# Substitutions in a minibinder against a VRR-NUC domain protein

The target was a VRR-NUC domain-containing protein from the Terrabacteria group, and the sequence used may represent a single domain of it. Its binding site consisted of a β-strand with helices and loops on either side.

Target sequence: MPKQIDHNQPEIVAALRAAGATVQHLHEVGKGCPDLLVGFRGVNYLLEIKNPNTKGKLTPAEAGWHLMWCGSSMIVNSIDEALAAIGALA

Starting design, a 70-residue minibinder: SRIERLVREYRRGEKWFVADSTEEAFELGRRLAERLGLRAPTLIYVKRENGRIRYYFRILEGPASYYDVR

Here is the predicted structure of the unmutated complex.
Amino acid sequence: MPKQIDHNQPEIVAALRAAGATVQHLHEVGKGCPDLLVGFRGVNYLLEIKNPNTKGKLTPAEAGWHLMWCGSSMIVNSIDEALAAIGALA
Amino acid sequence: SRIERLVREYRRGEKWFVADSTEEAFELGRRLAERLGLRAPTLIYVKRENGRIRYYFRILEGPASYYDVR
Repeated sequence: MPKQIDHNQPEIVAALRAAGATVQHLHEVGKGCPDLLVGFRGVNYLLEIKNPNTKGKLTPAEAGWHLMWCGSSMIVNSIDEALAAIGALA
Repeated sequence: SRIERLVREYRRGEKWFVADSTEEAFELGRRLAERLGLRAPTLIYVKRENGRIRYYFRILEGPASYYDVR
């Protein structure tokens, strides 16, 4: 049985890059930081990828990070949602 | 105005609002926080529902339980 957790994020990253975005993984930062920093057409996006099985809920660490962050961030569950988030879905 | 309506809804207890794009969600979230005098970042939850993309957004000013999208 495939590893669905890892499958979701790698597919999303591949789709973002195929659409012309640059993607920096942020998992090594820790402390609830979102999963991806995405650059597309001059704009930076912070994407948190949630598996549908988690129902989109942030962990306490993630919530704490977002409370301290004076910018904006986004939650997506799929390729189409990630592409839409950065304005790359037609 | 749209922002006046969002402020009233927020004060009534609504947490999640809908925009037509990421840019609109950021702009409305920023304006809502500004009108309320808050240093509150905007969280956007992008969802495909019934074949359409919805850009749900809220401003974040509290504990993690406020981030549930259910």

All structures and binding outcomes described here were predicted by a model, and none was measured.

The target's strand ran through S73, M74, I75 and V76. It was preceded by a helix carrying H66 and L67 and a loop from W69 to S72, and followed by a helix carrying D80, E81, A84 and A85. The binder laid its second strand alongside the target's. Each variant was made from the working design, meaning the best binder up to that point, and was compared with it. Substitutions were carried forward only where stated.

1. V46N replaced a valine in the binder's second strand that made a backbone hydrogen bond with target I75 and rested against target V76, E81 and A85. The variant scored far below the starting design, and the model could not place it with confidence. Asparagine probably brought a polar amide into a largely nonpolar spot, with little to repay the loss of its water.

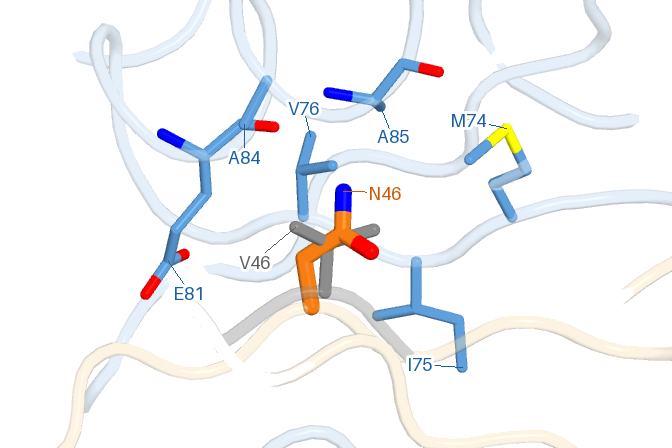
V46N laid onto the earlier pose, with the old side chain gray, the new one orange and target residues, including V76, E81 and A85, blue. Throughout, dashed lines are the polar contacts of just the one model drawn; the text follows the consensus of the predictions, so the two can differ.

2. I44L changed a residue on the same strand, where isoleucine paired through its backbone with target S73 and I75 and leaned on target M74. The substitution was predicted to be deleterious. Leucine kept those contacts, but binder V46 lost touch with target V76, and binder Y55 lost its hydrogen bond to target A84. Isoleucine branches at the β-carbon, next to the backbone, a shape that suits strands and may have held this one in better alignment.

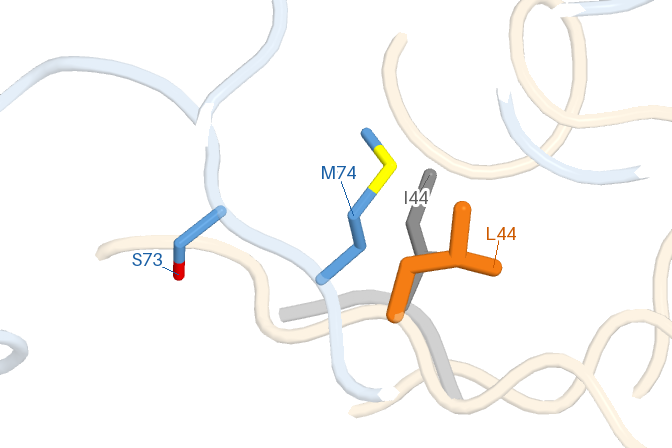
I44L beside target S73 and M74.

3. T42V and K47V were made together. T42, in the loop before the second strand, had a backbone hydrogen bond with target S73, while K47 only grazed target E81. The pair was far inferior by the score, and no reliable pose emerged. Both substitutions removed polar groups, but the old contacts did not explain so large a drop, and neither could be blamed alone.

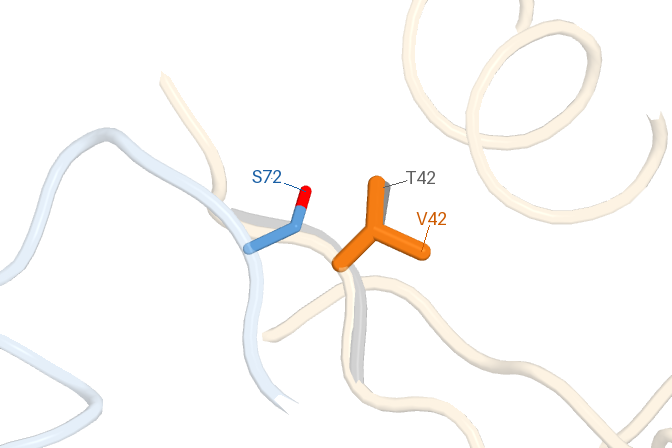
T42V laid onto the earlier pose, near target S72.

4. L43M exchanged a second-strand leucine that lay against target I75. This variant scored below the working design, even though methionine retained I75 and also reached target H66. An added contact need not be a gain: the cost of ordering a more flexible side chain may have outweighed it.

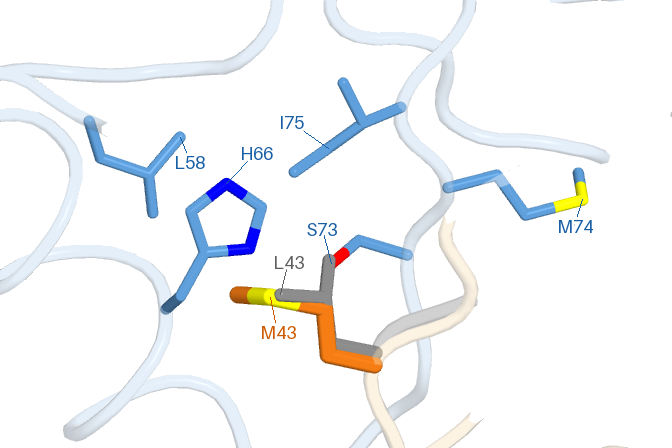
L43M with target L58, H66, S73, M74 and I75.

5. R39M replaced a loop arginine that only brushed target C70. The change was predicted to be neutral and was not kept. Methionine found no lasting partner, although binder P63 gained contact with target M68. In this design the arginine apparently contributed little that could be lost.

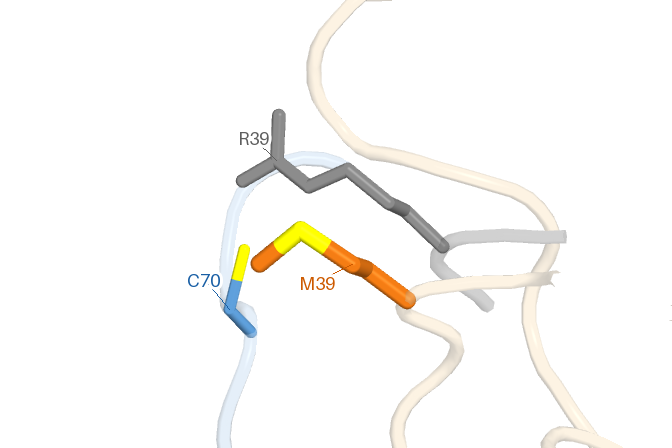
R39M near target C70.

6. I44D put aspartate in place of the isoleucine that covered target M74 and paired with the target's strand. It was predicted to be strongly deleterious, leaving no dependable model of the complex. A short, charged side chain would be expected to give up the nonpolar packing, and aspartate is also a poor strand former.

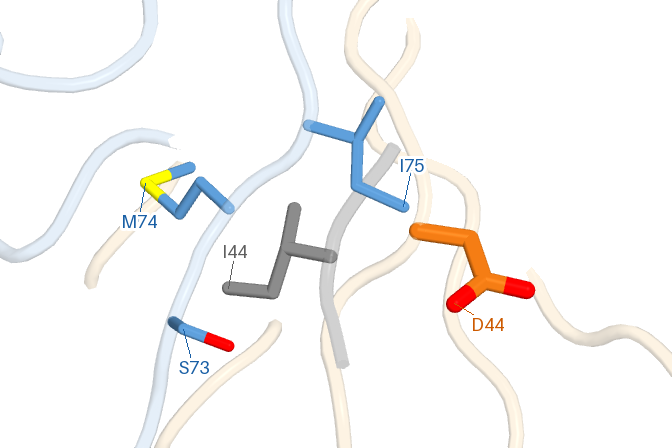
I44D with target S73, M74 and I75.

7. F26M altered the binder's second helix, where phenylalanine had touched target S72. The variant scored above the working design and took its place. Methionine kept the S72 contact and added target Y45 and M74. Its slender, flexible chain probably followed this surface more closely than a rigid ring could.

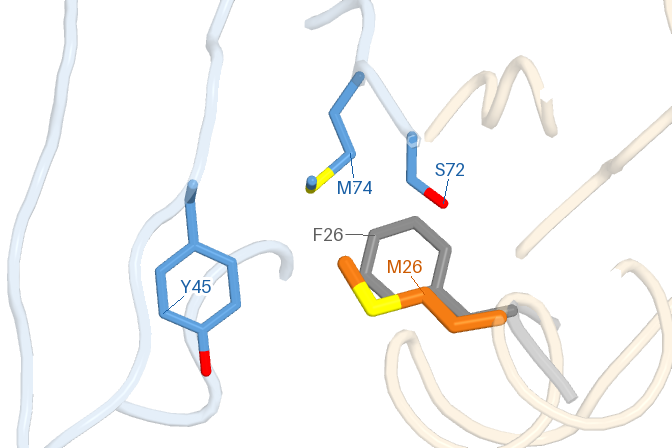
F26M among target Y45, S72 and M74.

8. P41E changed a loop proline that lightly touched target H66, W69, C70 and G71. By the score, the variant was far inferior, and its placement on the target was uncertain. Proline restricts the backbone, so it may have shaped the approach to the second strand despite its light contacts. A charge close to the target's backbone carbonyls could also have been costly.

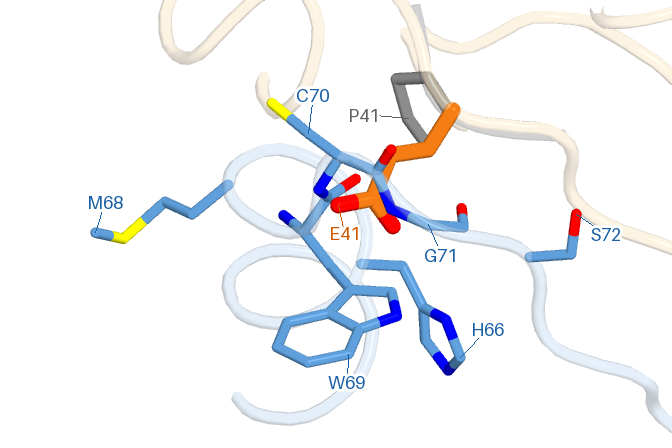
P41E laid onto the earlier pose, near target H66, W69, C70 and G71.

9. I44W introduced tryptophan where isoleucine sat against target M74, between its backbone partners S73 and I75. The result scored far below the working design, with no trustworthy bound arrangement. Nonpolar character was evidently not enough, and the large ring probably could not fit while the strands stayed paired.

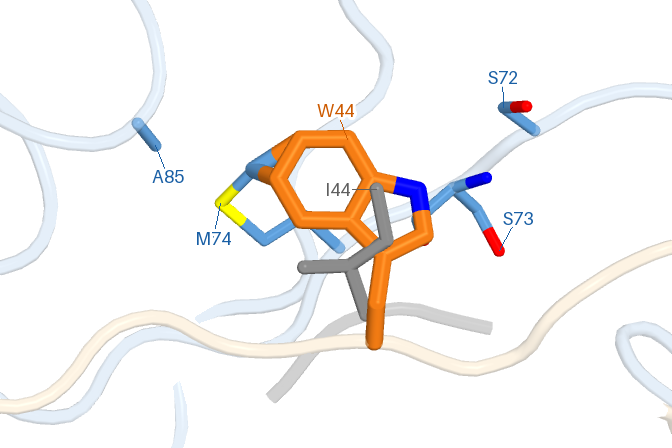
I44W with target S72, S73, M74 and A85.

10. T42N replaced the loop threonine, whose backbone at this stage bonded with target G71 and S73. The substitution was predicted to be beneficial and joined F26M in the working design. Asparagine preserved those bonds, and it both touched and hydrogen-bonded to target S72. Nearby, binder P41 reached target L67, binder L43 reached target H66, and binder Y45 bonded to the backbone of target G56. An amide can donate and accept hydrogen bonds, which likely suited the target's polar loop.

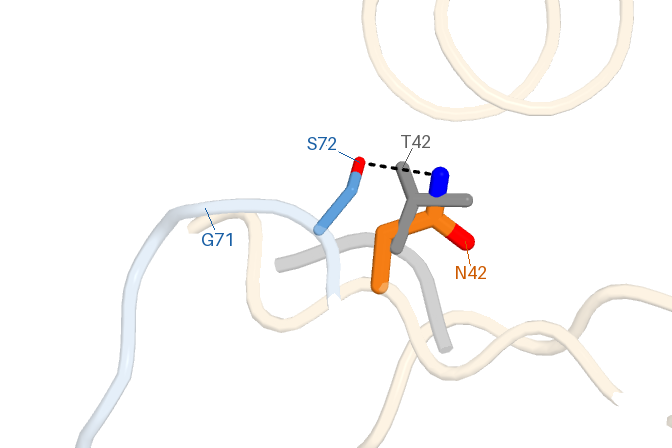
T42N beside target G71 and S72.

11. L38V and L60P changed two loop leucines. L38 had no consistent contact with the target, whereas L60 rested on target H66 and L67. The variant was superior by the score, and both substitutions were carried forward. Neither new residue held a contact. Instead, binder R39 gained hydrogen bonds to the backbone of target H66 and W69, and binder N42 to that of H66, while the second helix let go of target Y45. The benefit was probably indirect, through a resettling of the loops, and could not be assigned to either substitution.

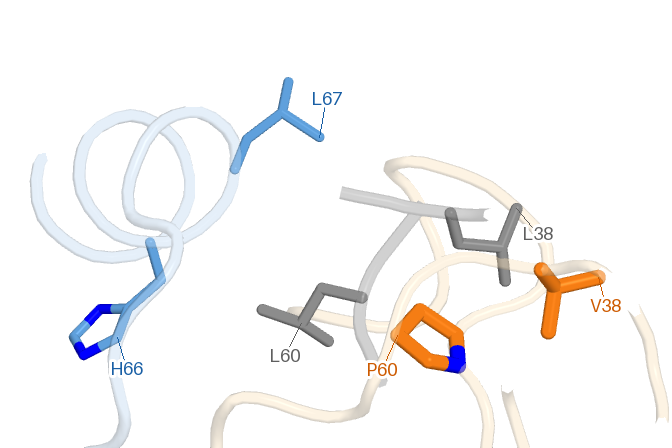
L60P and L38V, shown with target H66 and L67.

12. N42K was combined with Y55L. N42 now bonded to the backbone of target H66, W69 and S73, and Y55, in the third strand, lay on target A84 and bonded to its backbone. The combination scored far below the working design. Lysine still found hydrogen bonds, but leucine lost A84, the pose shifted, and binder T22 and M26 lost contacts. Either the longer, charged residue at 42 or the missing tyrosine could have displaced the binder.

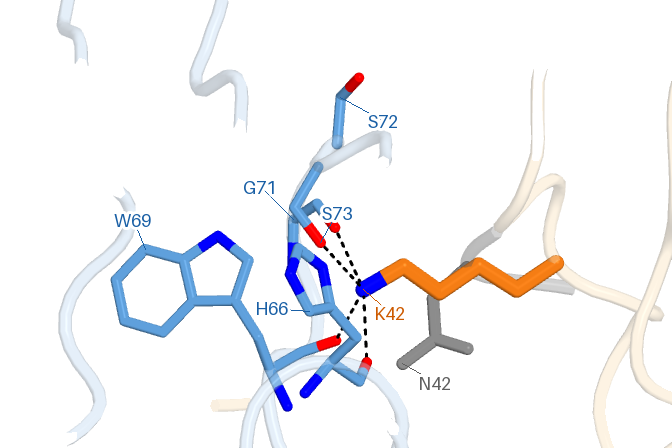
N42K with target H66, W69, G71, S72 and S73.

13. V46I and Y55F enlarged the valine nestled among target M74, V76, E81 and A85 and removed the hydroxyl from the tyrosine bonded to target A84. Together they were predicted to be deleterious. Isoleucine kept the valine's contacts, and phenylalanine touched A84 without the hydrogen bond. The second helix gained contacts, but binder R39 and N42 lost bonds to the target's backbone. The missing hydroxyl, crowding at 46, or both may have been responsible.

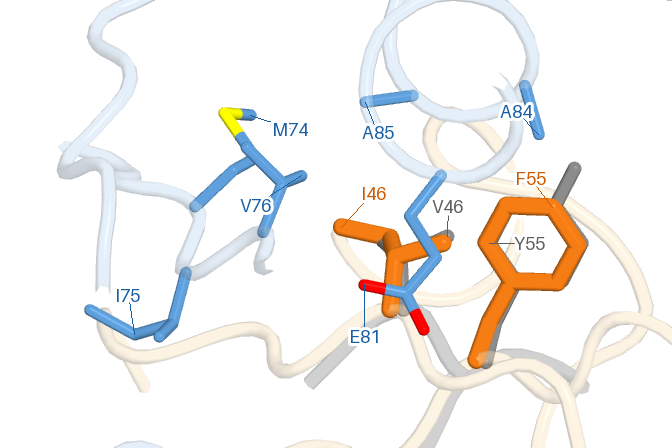
V46I and Y55F with target M74, V76, E81, A84 and A85.

14. I44L was paired with V69S. I44 lay against target M74, and V69, near the binder's C-terminus, against target G56 and K57. The variant was inferior by the score. Both positions kept their partners, and serine added a bond to the backbone of target K55. Despite some new packing elsewhere, binder T22 lost target M74 and A85, and binder M26 lost target S72. As in variant 2, leucine may have disturbed its surroundings, though the serine's share was unknown.

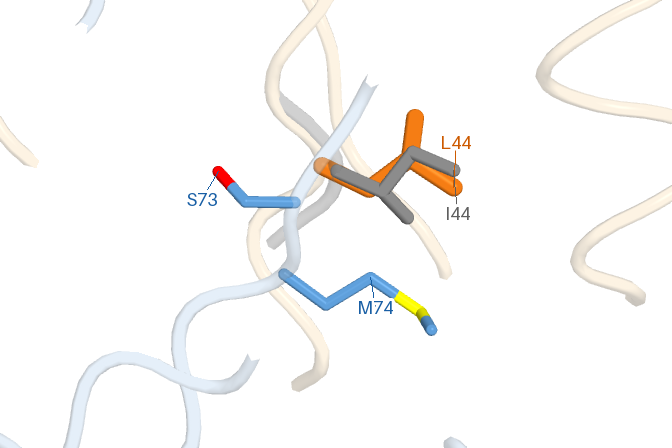
I44L next to target S73 and M74.

15. I53V and Y66D affected opposite flanks of the site. I53, in the third strand, touched target E81, A84 and L89, while Y66, in the third helix, covered target A63, H66 and L67. This pair was predicted to be strongly deleterious. Valine reached only A84, and aspartate made no stable contact. Lost packing on either flank could have accounted for the drop, which new contacts from binder Y67 did not offset.

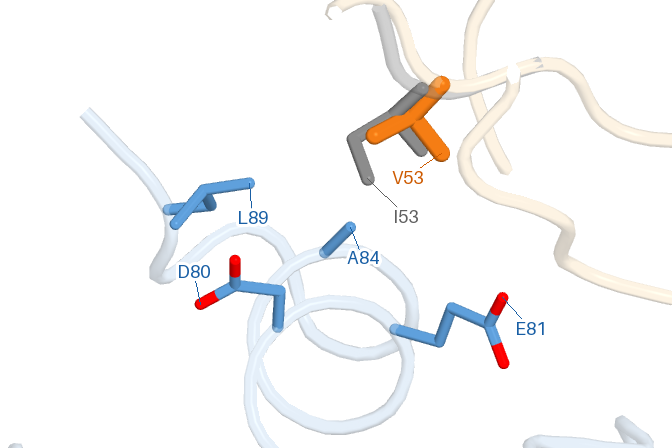
I53V with target D80, E81, A84 and L89.

16. I44R placed arginine in the paired strand, where isoleucine met target M74. The variant scored far below the working design and could not be positioned reliably. Arginine probably combined the difficulties suggested for aspartate and tryptophan, bringing both charge and excess size to a snug, nonpolar space.

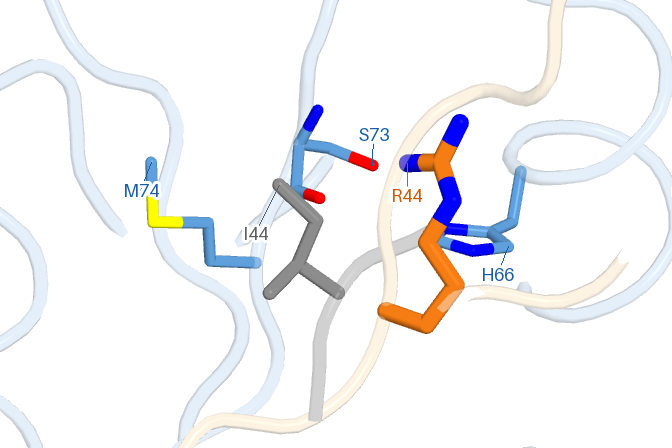
I44R with target H66, S73 and M74.

17. T22S came with N42R. T22, in the second helix, touched target M74 and bonded to the backbone of target A85, and N42 bonded to the backbone of target H66, W69 and S73. By the score, the result was far inferior. Serine only skimmed M74 and lost the A85 bond. Arginine spread along target W69, C70 and G71 but lost H66, and binder R39 lost its bonds to H66 and W69. Both substitutions plausibly contributed, although their effects were not separated.

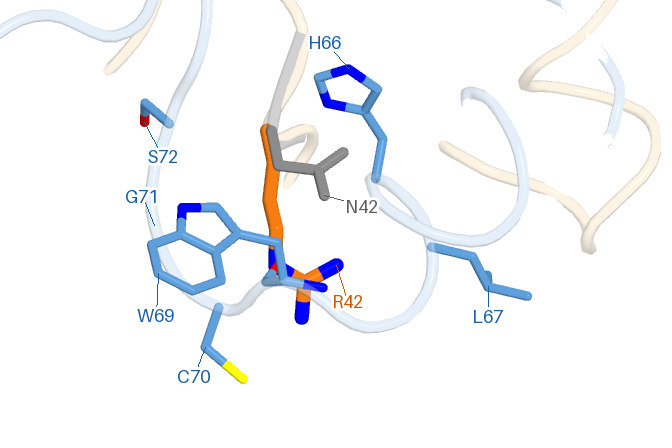
N42R with target H66, L67, W69, C70, G71 and S72.

18. Y45T and R48L both lay in the second strand. Binder Y45 rested on target I75, while R48 formed a salt bridge with target D80 and also contacted target E81. The variant scored below the working design. Threonine still touched I75, and leucine kept the E81 contacts, but those with D80 disappeared. Removing a positive charge beside an acidic patch was a plausible cause, though the smaller residue at 45 may also have mattered.

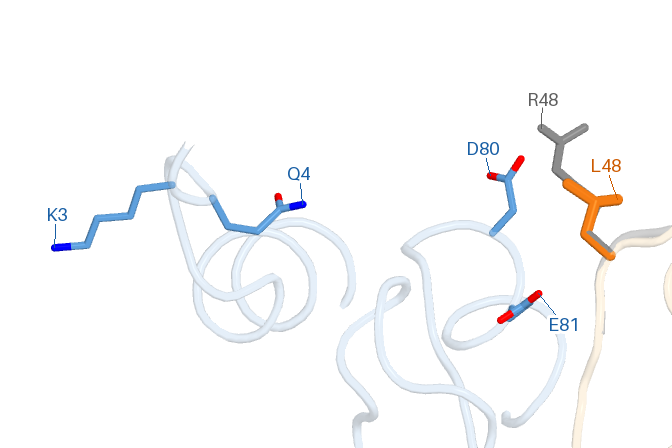
R48L with target K3, Q4, D80 and E81.

19. T22I replaced the threonine that touched target M74 and bonded to the backbone of target A85. It was predicted to be strongly deleterious, and the model found no convincing pose. Isoleucine shares threonine's branching but is larger and lacks the hydroxyl, so it probably crowded the spot while forfeiting the hydrogen bond.

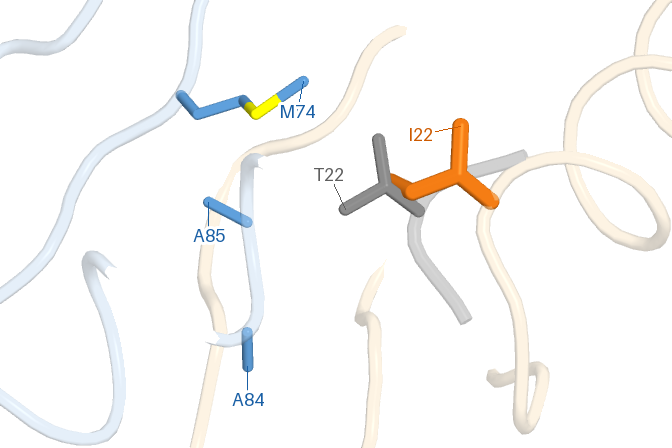
T22I with target M74, A84 and A85.

The best design overall was variant 11, which carried F26M, L38V, T42N and L60P. It scored far above the starting design, and its interface was predicted with confidence.

Final design: SRIERLVREYRRGEKWFVADSTEEAMELGRRLAERLGVRAPNLIYVKRENGRIRYYFRIPEGPASYYDVR

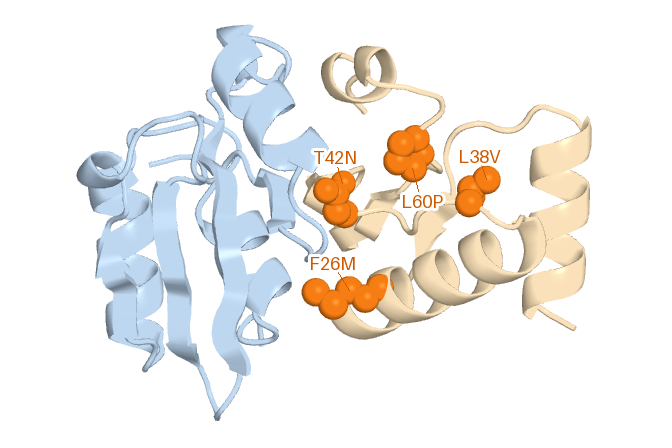
The final complex, with the target pale blue, the binder pale orange and the side chains that differ from the start as orange spheres.

Against this target, the predictions favored a binder strand paired with target S73 and I75 and carrying compact, β-branched, nonpolar side chains: isoleucine at 44 and valine at 46. Leucine was preferred to methionine at 43. In the second helix they favored threonine at 22, offering both a methyl and a hydroxyl, and flexible methionine at 26. Facing the target's backbone around H66 and W69, they favored asparagine at 42, with proline retained at 41 and arginine at 39 adding hydrogen bonds in the final design.

Evidence for the flanks came from paired substitutions and was less specific. It supported keeping binder R48 opposite target D80, I53 and the hydroxyl-bearing Y55 near target A84, and aromatic Y66 against target A63, H66 and L67, along with the V38 and P60 pair. The predictions argued against charge, bulk or altered branching at binder position 44, a polar amide at 46, glutamate at 41 and isoleucine at 22. Lysine and arginine at 42 also looked best avoided, although each was tried only alongside another substitution.